# Designing a minibinder against ribosomal protein uS4

A phenylalanine on one helix of the target offers a broad aromatic face, with lysine and aspartate side chains nearby. The target is small ribosomal subunit protein uS4 from the Parcubacteria group, possibly a single domain of it, and the binder is a helical protein of 64 residues.

Target sequence: MGRYLGPRTKYLRRFGLLPQKTQQRIFKKNKTAYGQRLEEKQKLKFIYDISEKQFSRYVNEAIKSHEDPALFLFRKLEMRLDNVIFSFGFARSRQEARQLVSHGHVFVNDNKIDIPSYQVIARDNISMGKNILDKILEREKISERKPENLPGWLGREDGLGIVRHYPAKSDIRRDVDFELIIEFYS

Starting binder: DEPDEVARAIAERFRDDEEGLAFARSLSSSERYMVAYWLRNYLQGPGRDNPNARRLYDLFKAQL

In silico complex, binder last:
Amino acid sequence: MGRYLGPRTKYLRRFGLLPQKTQQRIFKKNKTAYGQRLEEKQKLKFIYDISEKQFSRYVNEAIKSHEDPALFLFRKLEMRLDNVIFSFGFARSRQEARQLVSHGHVFVNDNKIDIPSYQVIARDNISMGKNILDKILEREKISERKPENLPGWLGREDGLGIVRHYPAKSDIRRDVDFELIIEFYS
Amino acid sequence: DEPDEVARAIAERFRDDEEGLAFARSLSSSERYMVAYWLRNYLQGPGRDNPNARRLYDLFKAQL
């Protein structure tokens, strides 16, 4: 049995999964400036599983800061403890990561932190409770999954995560236009 | 309706993790977001008892 060699549009065409007409309607890009800004905001909130209340607070802080608002907003989202747990691969989703944090399974510098929105800082050490860590490592061994896609500002050795430094401007994810989001709230 | 029919078709066609991941990676970030969004809505409604839709949703969400 051969393995799939990566993403191929031929699966979509071969199986007729999305008719051309339906695909055009479903993936239609917003034409208005307002619609584009709104969609970008909704996309970023969906990615991080953030409520409008919390998200707008971060954006307002970014606008009032003396820093680049896009970088500030990105750091606020990325440095949430629940996102960091997901980014290390200790959770399969940001929702699972949030549950692990809120249920007291996560430690920052050996202190239990149960606040998913807790902002980590450079050189923080992140660890998991022993029973949860054992399950995570066993799951990884069975799946034979490589621990890839770790951003350069994070490091992981088995069950220990480290925040190497603050995310830099070059770390900003390129699949979201943070400037459009800042403009939506301006 | 059409989004639910598309979600169901995606869940029926991509039944293993390799195929599902390949499909997700063949899409743009915005397209992955929209597919994940449709799968979530499907799971909250007519697809609530569809285990492959839930698996595929988790796969897509992890690619975001």

Every structure and every change in binding described here is predicted, not measured.

The phenylalanine is target F46. In the starting model, binder Y33, A36, Y37 and R40 on helix 3 gather around it, joined by K61 on helix 4 and the terminal L64. Binder E31, M34 and W38 meet target F27, while binder S29 hydrogen bonds to target K43 and D175. Each step alters the incumbent, the best design so far, and is judged against it.

## 1. Y33H

Y33H is predicted to bind worse. The binder's tyrosine on helix 3 lies against target K43 and F46, but with histidine the model finds no reliable placement for the binder. The smaller, more polar ring probably covers the lysine's hydrocarbon stem and the phenylalanine less well.

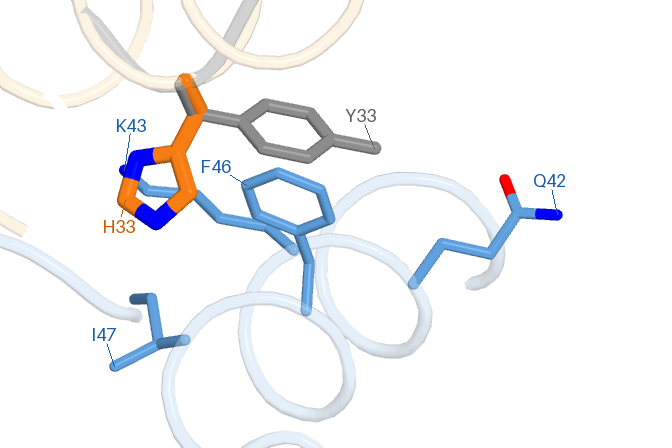
Y33H laid onto the earlier pose near target K43 and F46, with the old side chain gray, the new one orange and target residues blue. Here and below, any dashes link polar atoms that lie close in one sampled model; a bond that most other predictions lack is treated as absent in the text.

## 2. Y33V

Y33V also comes out behind in the prediction, and the binder's placement is again uncertain. Valine is nonpolar, but short and branched. Taken with histidine, it suggests that neither a small ring nor hydrophobicity alone replaces tyrosine's reach across target K43 and F46.

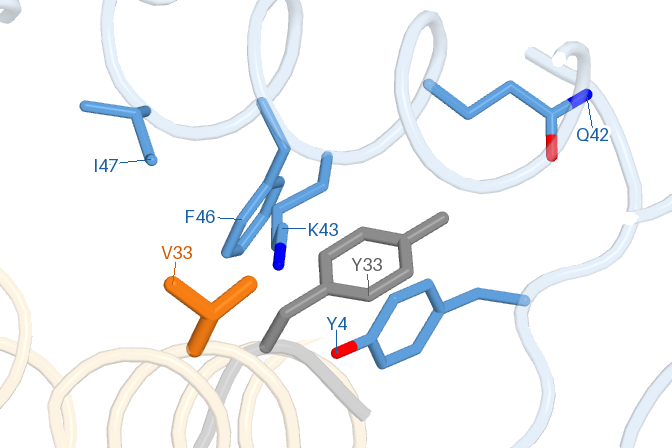
Y33V with target Q42, K43, F46 and I47.

## 3. L64E

L64E is a predicted loss. The binder's terminal leucine rests on target F46, and its backbone hydrogen bonds to target R173. The variant has no dependable pose. Glutamate could keep the same backbone bond, so the likelier trouble is a charged side chain against a nonpolar surface.

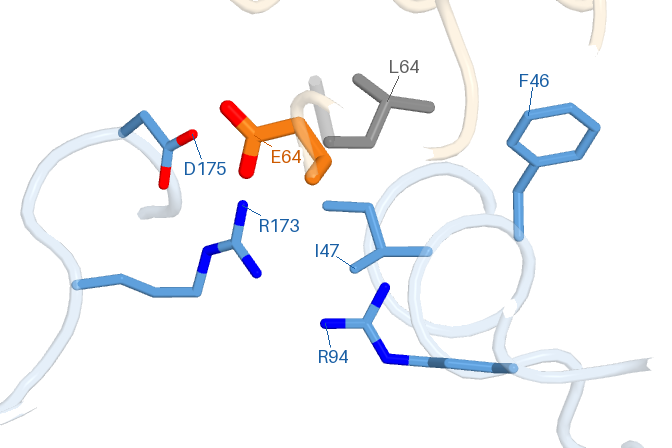
L64E laid onto the earlier pose near target F46, I47 and R173.

## 4. E19P

E19P ranks about level with the incumbent, which stays. Neither side chain at this helix 2 position keeps a steady hold on the target. The pose shifts and binder W38 loses its contact with target F27, at no evident net cost.

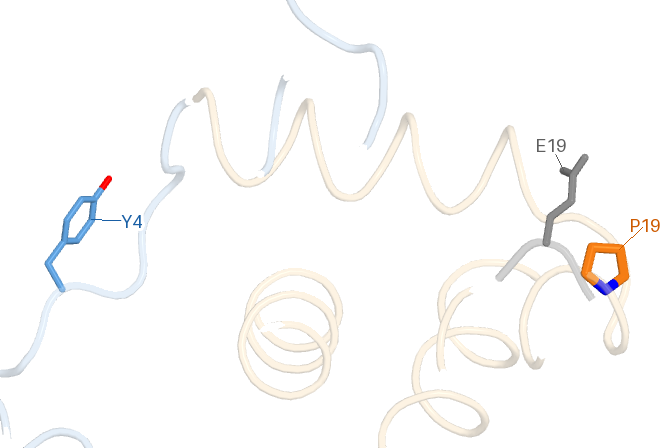
E19P with target Y4.

## 5. E2D + L64V

E2D + L64V ranks lower and cannot be placed with confidence. Binder E2 on helix 1 has no lasting target contact in the incumbent, whereas L64 meets target F46 and R173. The shorter valine may fail to reach the phenylalanine, though the pairing leaves the cause open.

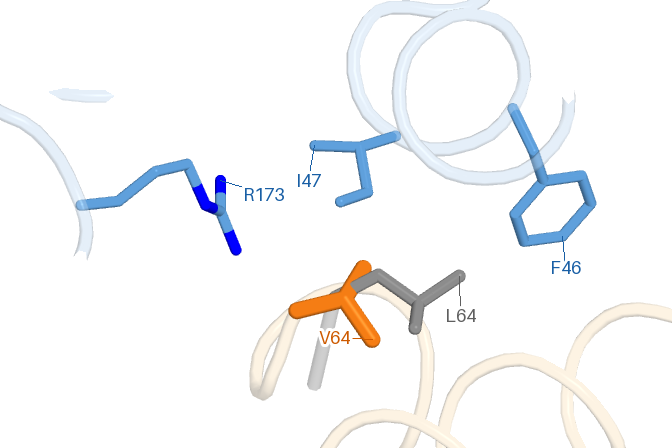
L64V with target F46, I47 and R173.

## 6. D17I + E18A

D17I + E18A is predicted to bind worse. Neither of these acidic residues on binder helix 2 engages the target steadily, yet the variant's pose is unresolved. The contacts do not explain this. Acidic side chains often stabilize the start of a helix, so an effect on the binder's own fold is possible.

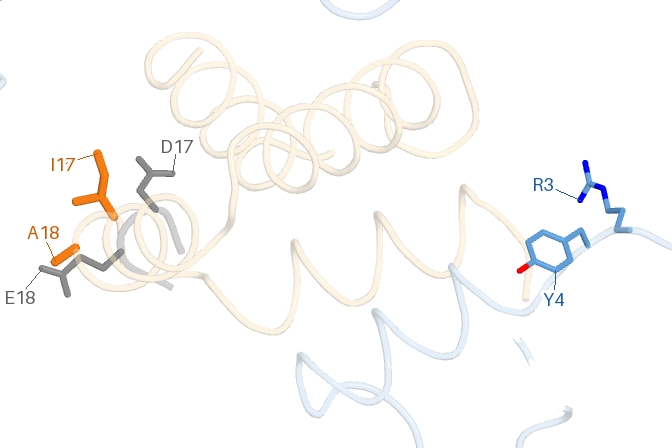
D17I + E18A with target R3 and Y4.

## 7. Y57F

Y57F comes out ahead in the prediction and becomes the incumbent. The tyrosine on binder helix 4 only grazes target F46. In a shifted pose, phenylalanine brushes both F46 and target Q95. Removing the hydroxyl may let the ring settle more easily beside a nonpolar neighbor, but such light contacts are thin evidence.

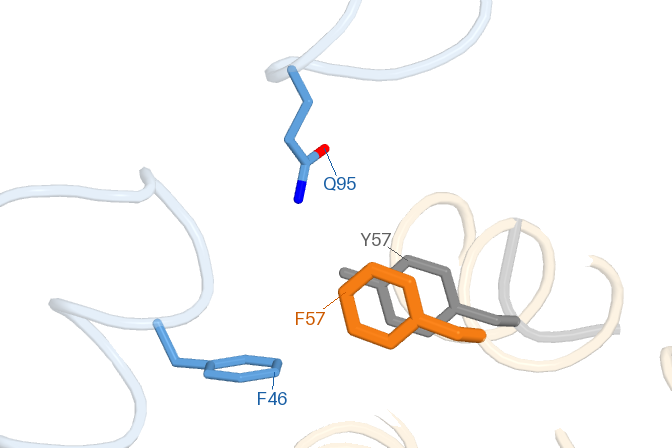
Y57F with target F46 and Q95.

## 8. P3L + Y37R

P3L + Y37R is a predicted gain, and both substitutions are carried forward. On binder helix 3, arginine keeps the tyrosine's contact with target F46 and adds a salt bridge to target E39. Its long stem and charged tip suit a place where nonpolar and acidic surfaces adjoin.

On helix 1, proline's faint contact with target R25 gives way to a leucine with no steady partner. The pose also moves, bringing binder I10 against target F15. The salt bridge is an attractive explanation, but neither substitution is tested alone.

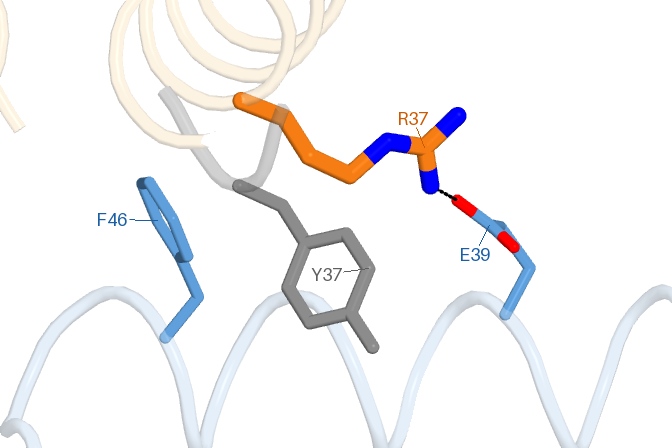
Y37R with target E39 and F46.

## 9. S26T + L64H

S26T + L64H ranks far lower, with no trustworthy pose. Binder S26 on helix 2 only skims target R14, while L64 now covers both target F46 and I47 and retains its backbone bond to R173. Threonine may contribute to the loss, but glutamate, valine and histidine at position 64 all fit one inference: this pocket prefers a nonpolar side chain with leucine's reach.

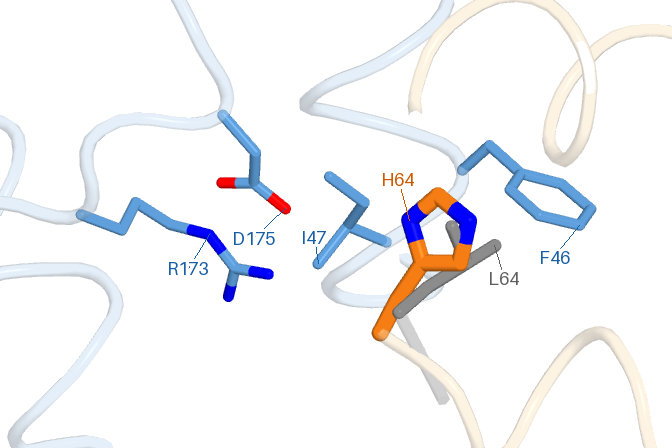
L64H with target F46, I47, R173 and D175.

## 10. F57M

F57M is predicted to bind worse. The ring's light contact with target F46 disappears, and nearby binder K61 loses its hydrogen bond to the backbone of target I47. A rigid, nonpolar ring may hold this part of helix 4 in place better than flexible methionine or the more polar tyrosine.

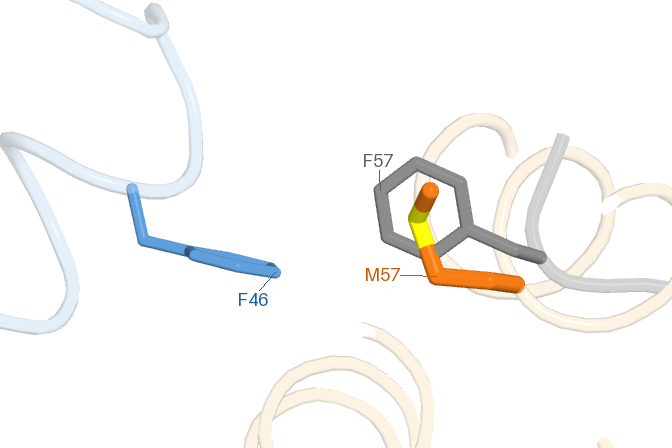
F57M with target F46.

## 11. I10R

I10R comes out behind in the prediction. Isoleucine on binder helix 1 nestles against target F15 and L17, whereas arginine finds no stable contact and the pose shifts. Unlike position 37, this position has no acidic partner among its contacts, so the charge probably brings a cost with nothing to offset it.

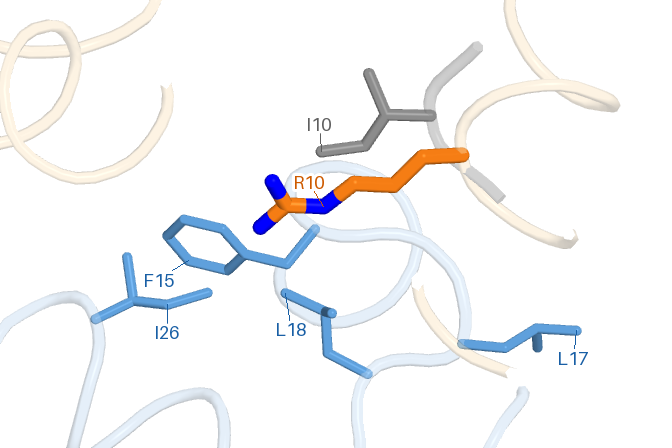
I10R with target F15, L17, L18 and I26.

## 12. S26K + K61R

S26K + K61R is a predicted loss. Binder K61 lies along target F46, forms a salt bridge with D49, and hydrogen bonds to the backbones of F46 and I47. Arginine adds contact with target D49 and Q95 and keeps the rest, except for the bond to I47. Lysine's compact tip may fit those backbone oxygens better. However, binder position 26 also loses its slight contact with target R14, so either substitution could be responsible.

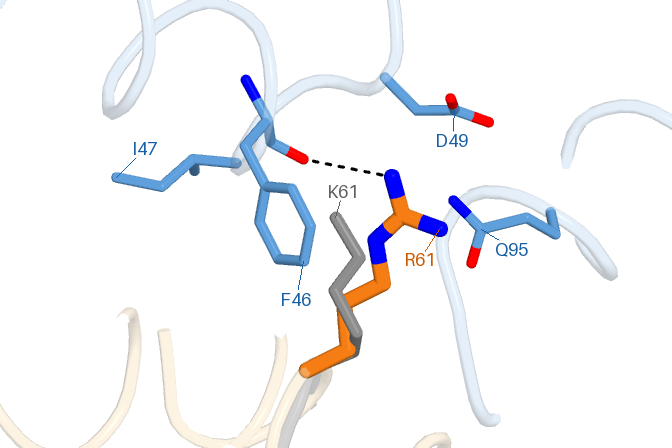
K61R with target F46, I47, D49 and Q95.

## 13. L27F

L27F is predicted to bind better and is adopted. The leucine, in the loop before binder helix 3, has no steady target contact. Phenylalanine reaches the target's own F27, plausibly because its larger ring spans a gap that leucine leaves open.

The pose shifts too. Binder D1 forms a salt bridge with target R25, and binder L3 settles against target T22 and R25. In exchange, binder I10 leaves target F15, and the hydrogen bonds from binder S29 to target K43 and from the L64 backbone to target R173 lapse. A single substitution can thus rearrange distant contacts.

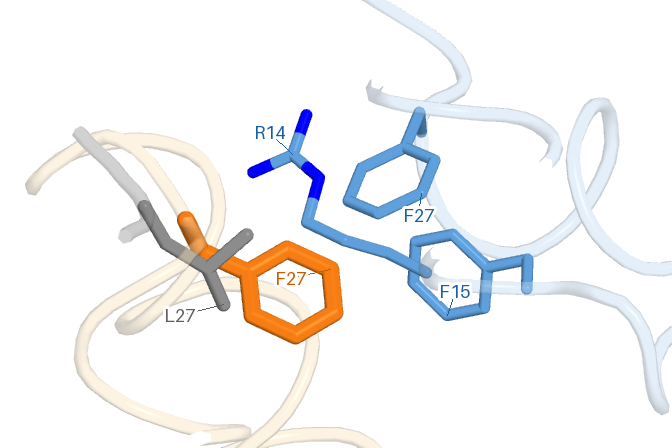
L27F with target R14, F15 and F27.

## 14. S28Y + W38M

S28Y + W38M falls far behind in the prediction, and the model cannot settle on a pose. Binder W38 on helix 3 covers target L18 and I26, a nonpolar surface that slender methionine would probably fill poorly. Binder S28 has no steady target contact, but a bulky tyrosine could disturb its loop. Their effects cannot be separated here.

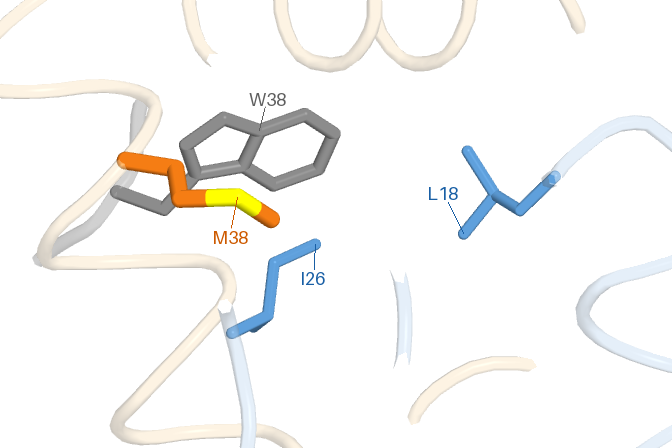
W38M laid onto the earlier pose near target L18 and I26.

## 15. L21R + A62S

L21R + A62S ranks lower. Binder L21 on helix 2 has no regular target partner, while arginine lies against target R145, bringing like charges together. On helix 4, serine grazes target F86 and R92 just as alanine does.

In the altered pose, binder V6, S29 and R37 gain contacts with target F15, K43 and F46, respectively, but binder D1 and L3 lose their hold on the target helix bearing T22 and R25. Repulsion and this lost hold are both plausible causes.

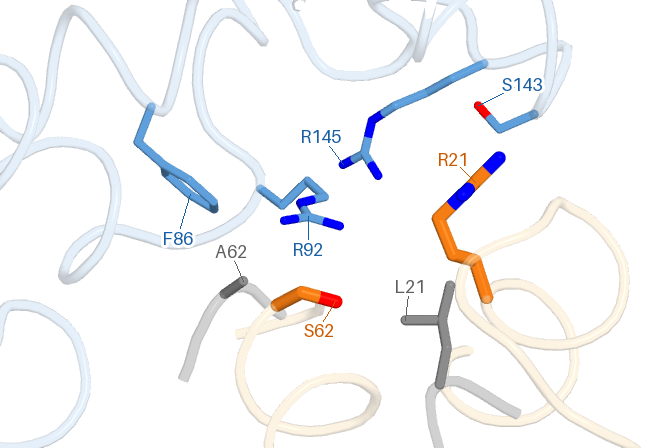
L21R + A62S with target F86, R92, S143 and R145.

## 16. S30N + R40Y

S30N + R40Y is a predicted gain and becomes the incumbent. Both positions lie on binder helix 3. Asparagine, like serine, makes only glancing contact with target K43. Tyrosine takes over arginine's contact with target F46, where an uncharged aromatic ring may be the better match. Elsewhere, binder E2 gains a salt bridge to target K21, and binder S29 recovers its hydrogen bond to target K43. The credit belongs to the pair.

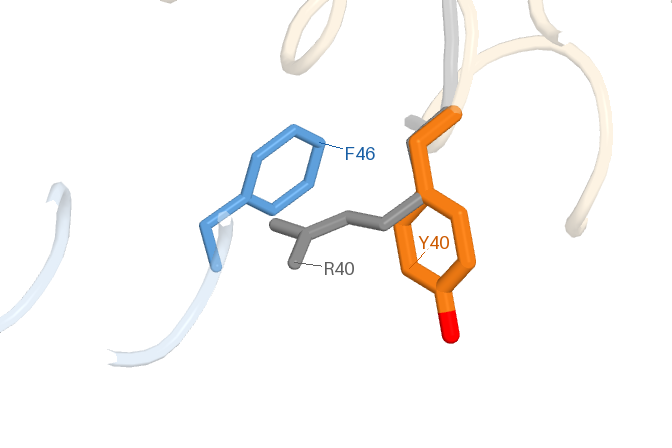
R40Y with target F46.

## 17. D1S + F27L

D1S + F27L is predicted to bind worse. Serine gives up the salt bridge from binder D1 to target R25, and leucine loses the binder ring's contacts with target L18 and F27. As the pose moves, binder N30 gains a hydrogen bond to target K43, but binder E2 and L3 release target K21, T22 and R25. This agrees with step 13, where the ring and the N-terminal contacts arrive together, although D1S may add to the loss.

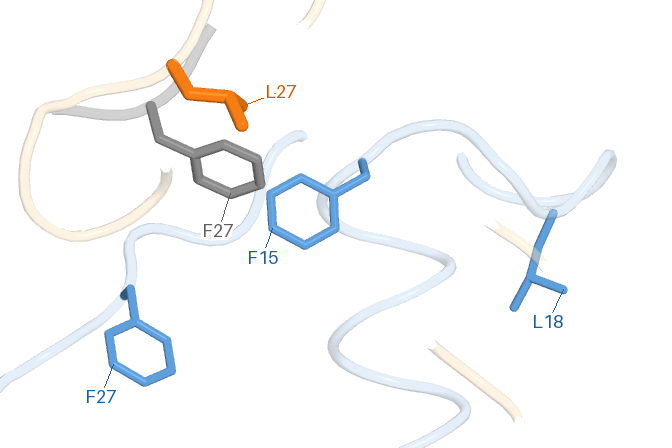
F27L with target F15, L18 and F27.

## 18. L3Y + Y40I

L3Y + Y40I is a large predicted loss. Tyrosine at binder position 3 meets target I26 instead of T22 and R25, and isoleucine at position 40 has no steady contact with target F46. The pose shifts, the salt bridges from binder D1 and E2 break, and binder F14 leaves target L17. Position 3 may have become too bulky and position 40 too short, but neither effect is isolated.

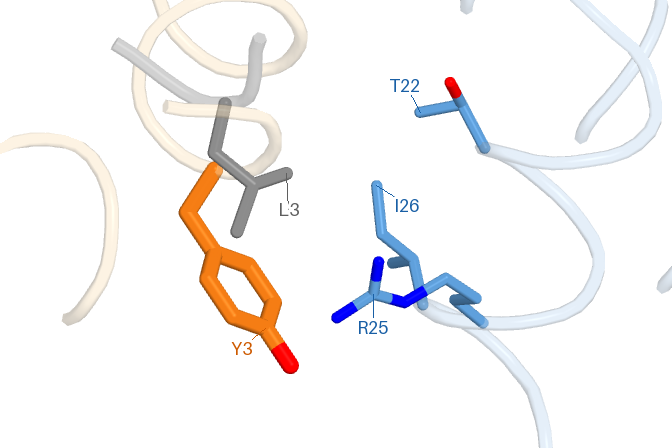
L3Y with target T22, R25 and I26.

## The final design

The best design is the incumbent from step 16, carrying P3L + L27F + S30N + Y37R + R40Y + Y57F. It is predicted to bind far better than the starting design, and its interface is modelled with confidence.

Final binder: DELDEVARAIAERFRDDEEGLAFARSFSSNERYMVARWLYNYLQGPGRDNPNARRLFDLFKAQL

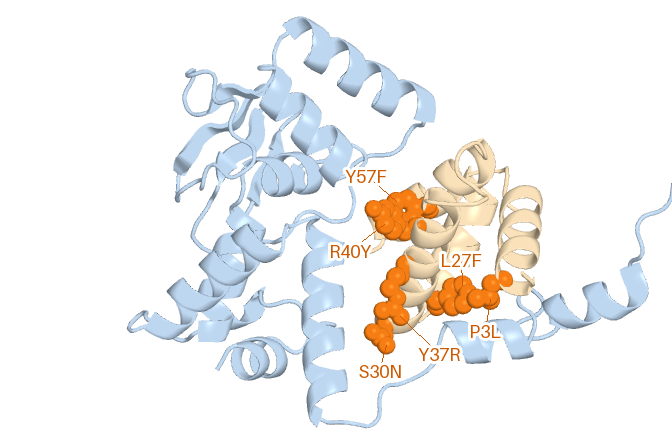
The final complex, with the target pale blue, the binder pale orange and side chains that differ from the start as orange spheres.

## What this target wants from a binder

The predictions favor surrounding target F46 with aromatic and nonpolar side chains: binder Y33, A36, Y40, F57 and L64. Single substitutions support tyrosine at 33 and phenylalanine at 57, and argue against glutamate at 64. The case for Y40 rests on paired changes.

They also favor covering the nonpolar patch formed by target L17, L18, P19, I26 and F27. A ring at binder position 27 and a nonpolar residue at 10 have the most direct support. Binder W38 and several residues never varied, V6, F14, F23, M34 and V35, complete the cover.

Around these patches, the best model pairs opposite charges: binder D1 with target R25, E2 with K21, R37 with E39, and K61 with D49. Binder L3 lies against target T22 and R25, binder S29 hydrogen bonds to target K43 and D175, and the binder's terminal backbone bonds to target R173.

The predictions disfavor shrinking the aromatic side chains at the interface or putting charge against its nonpolar patches and, less certainly, placing a positive charge beside target R145. Residues without target contacts also call for care, since changing the acidic pair at binder positions 17 and 18 is itself a predicted loss.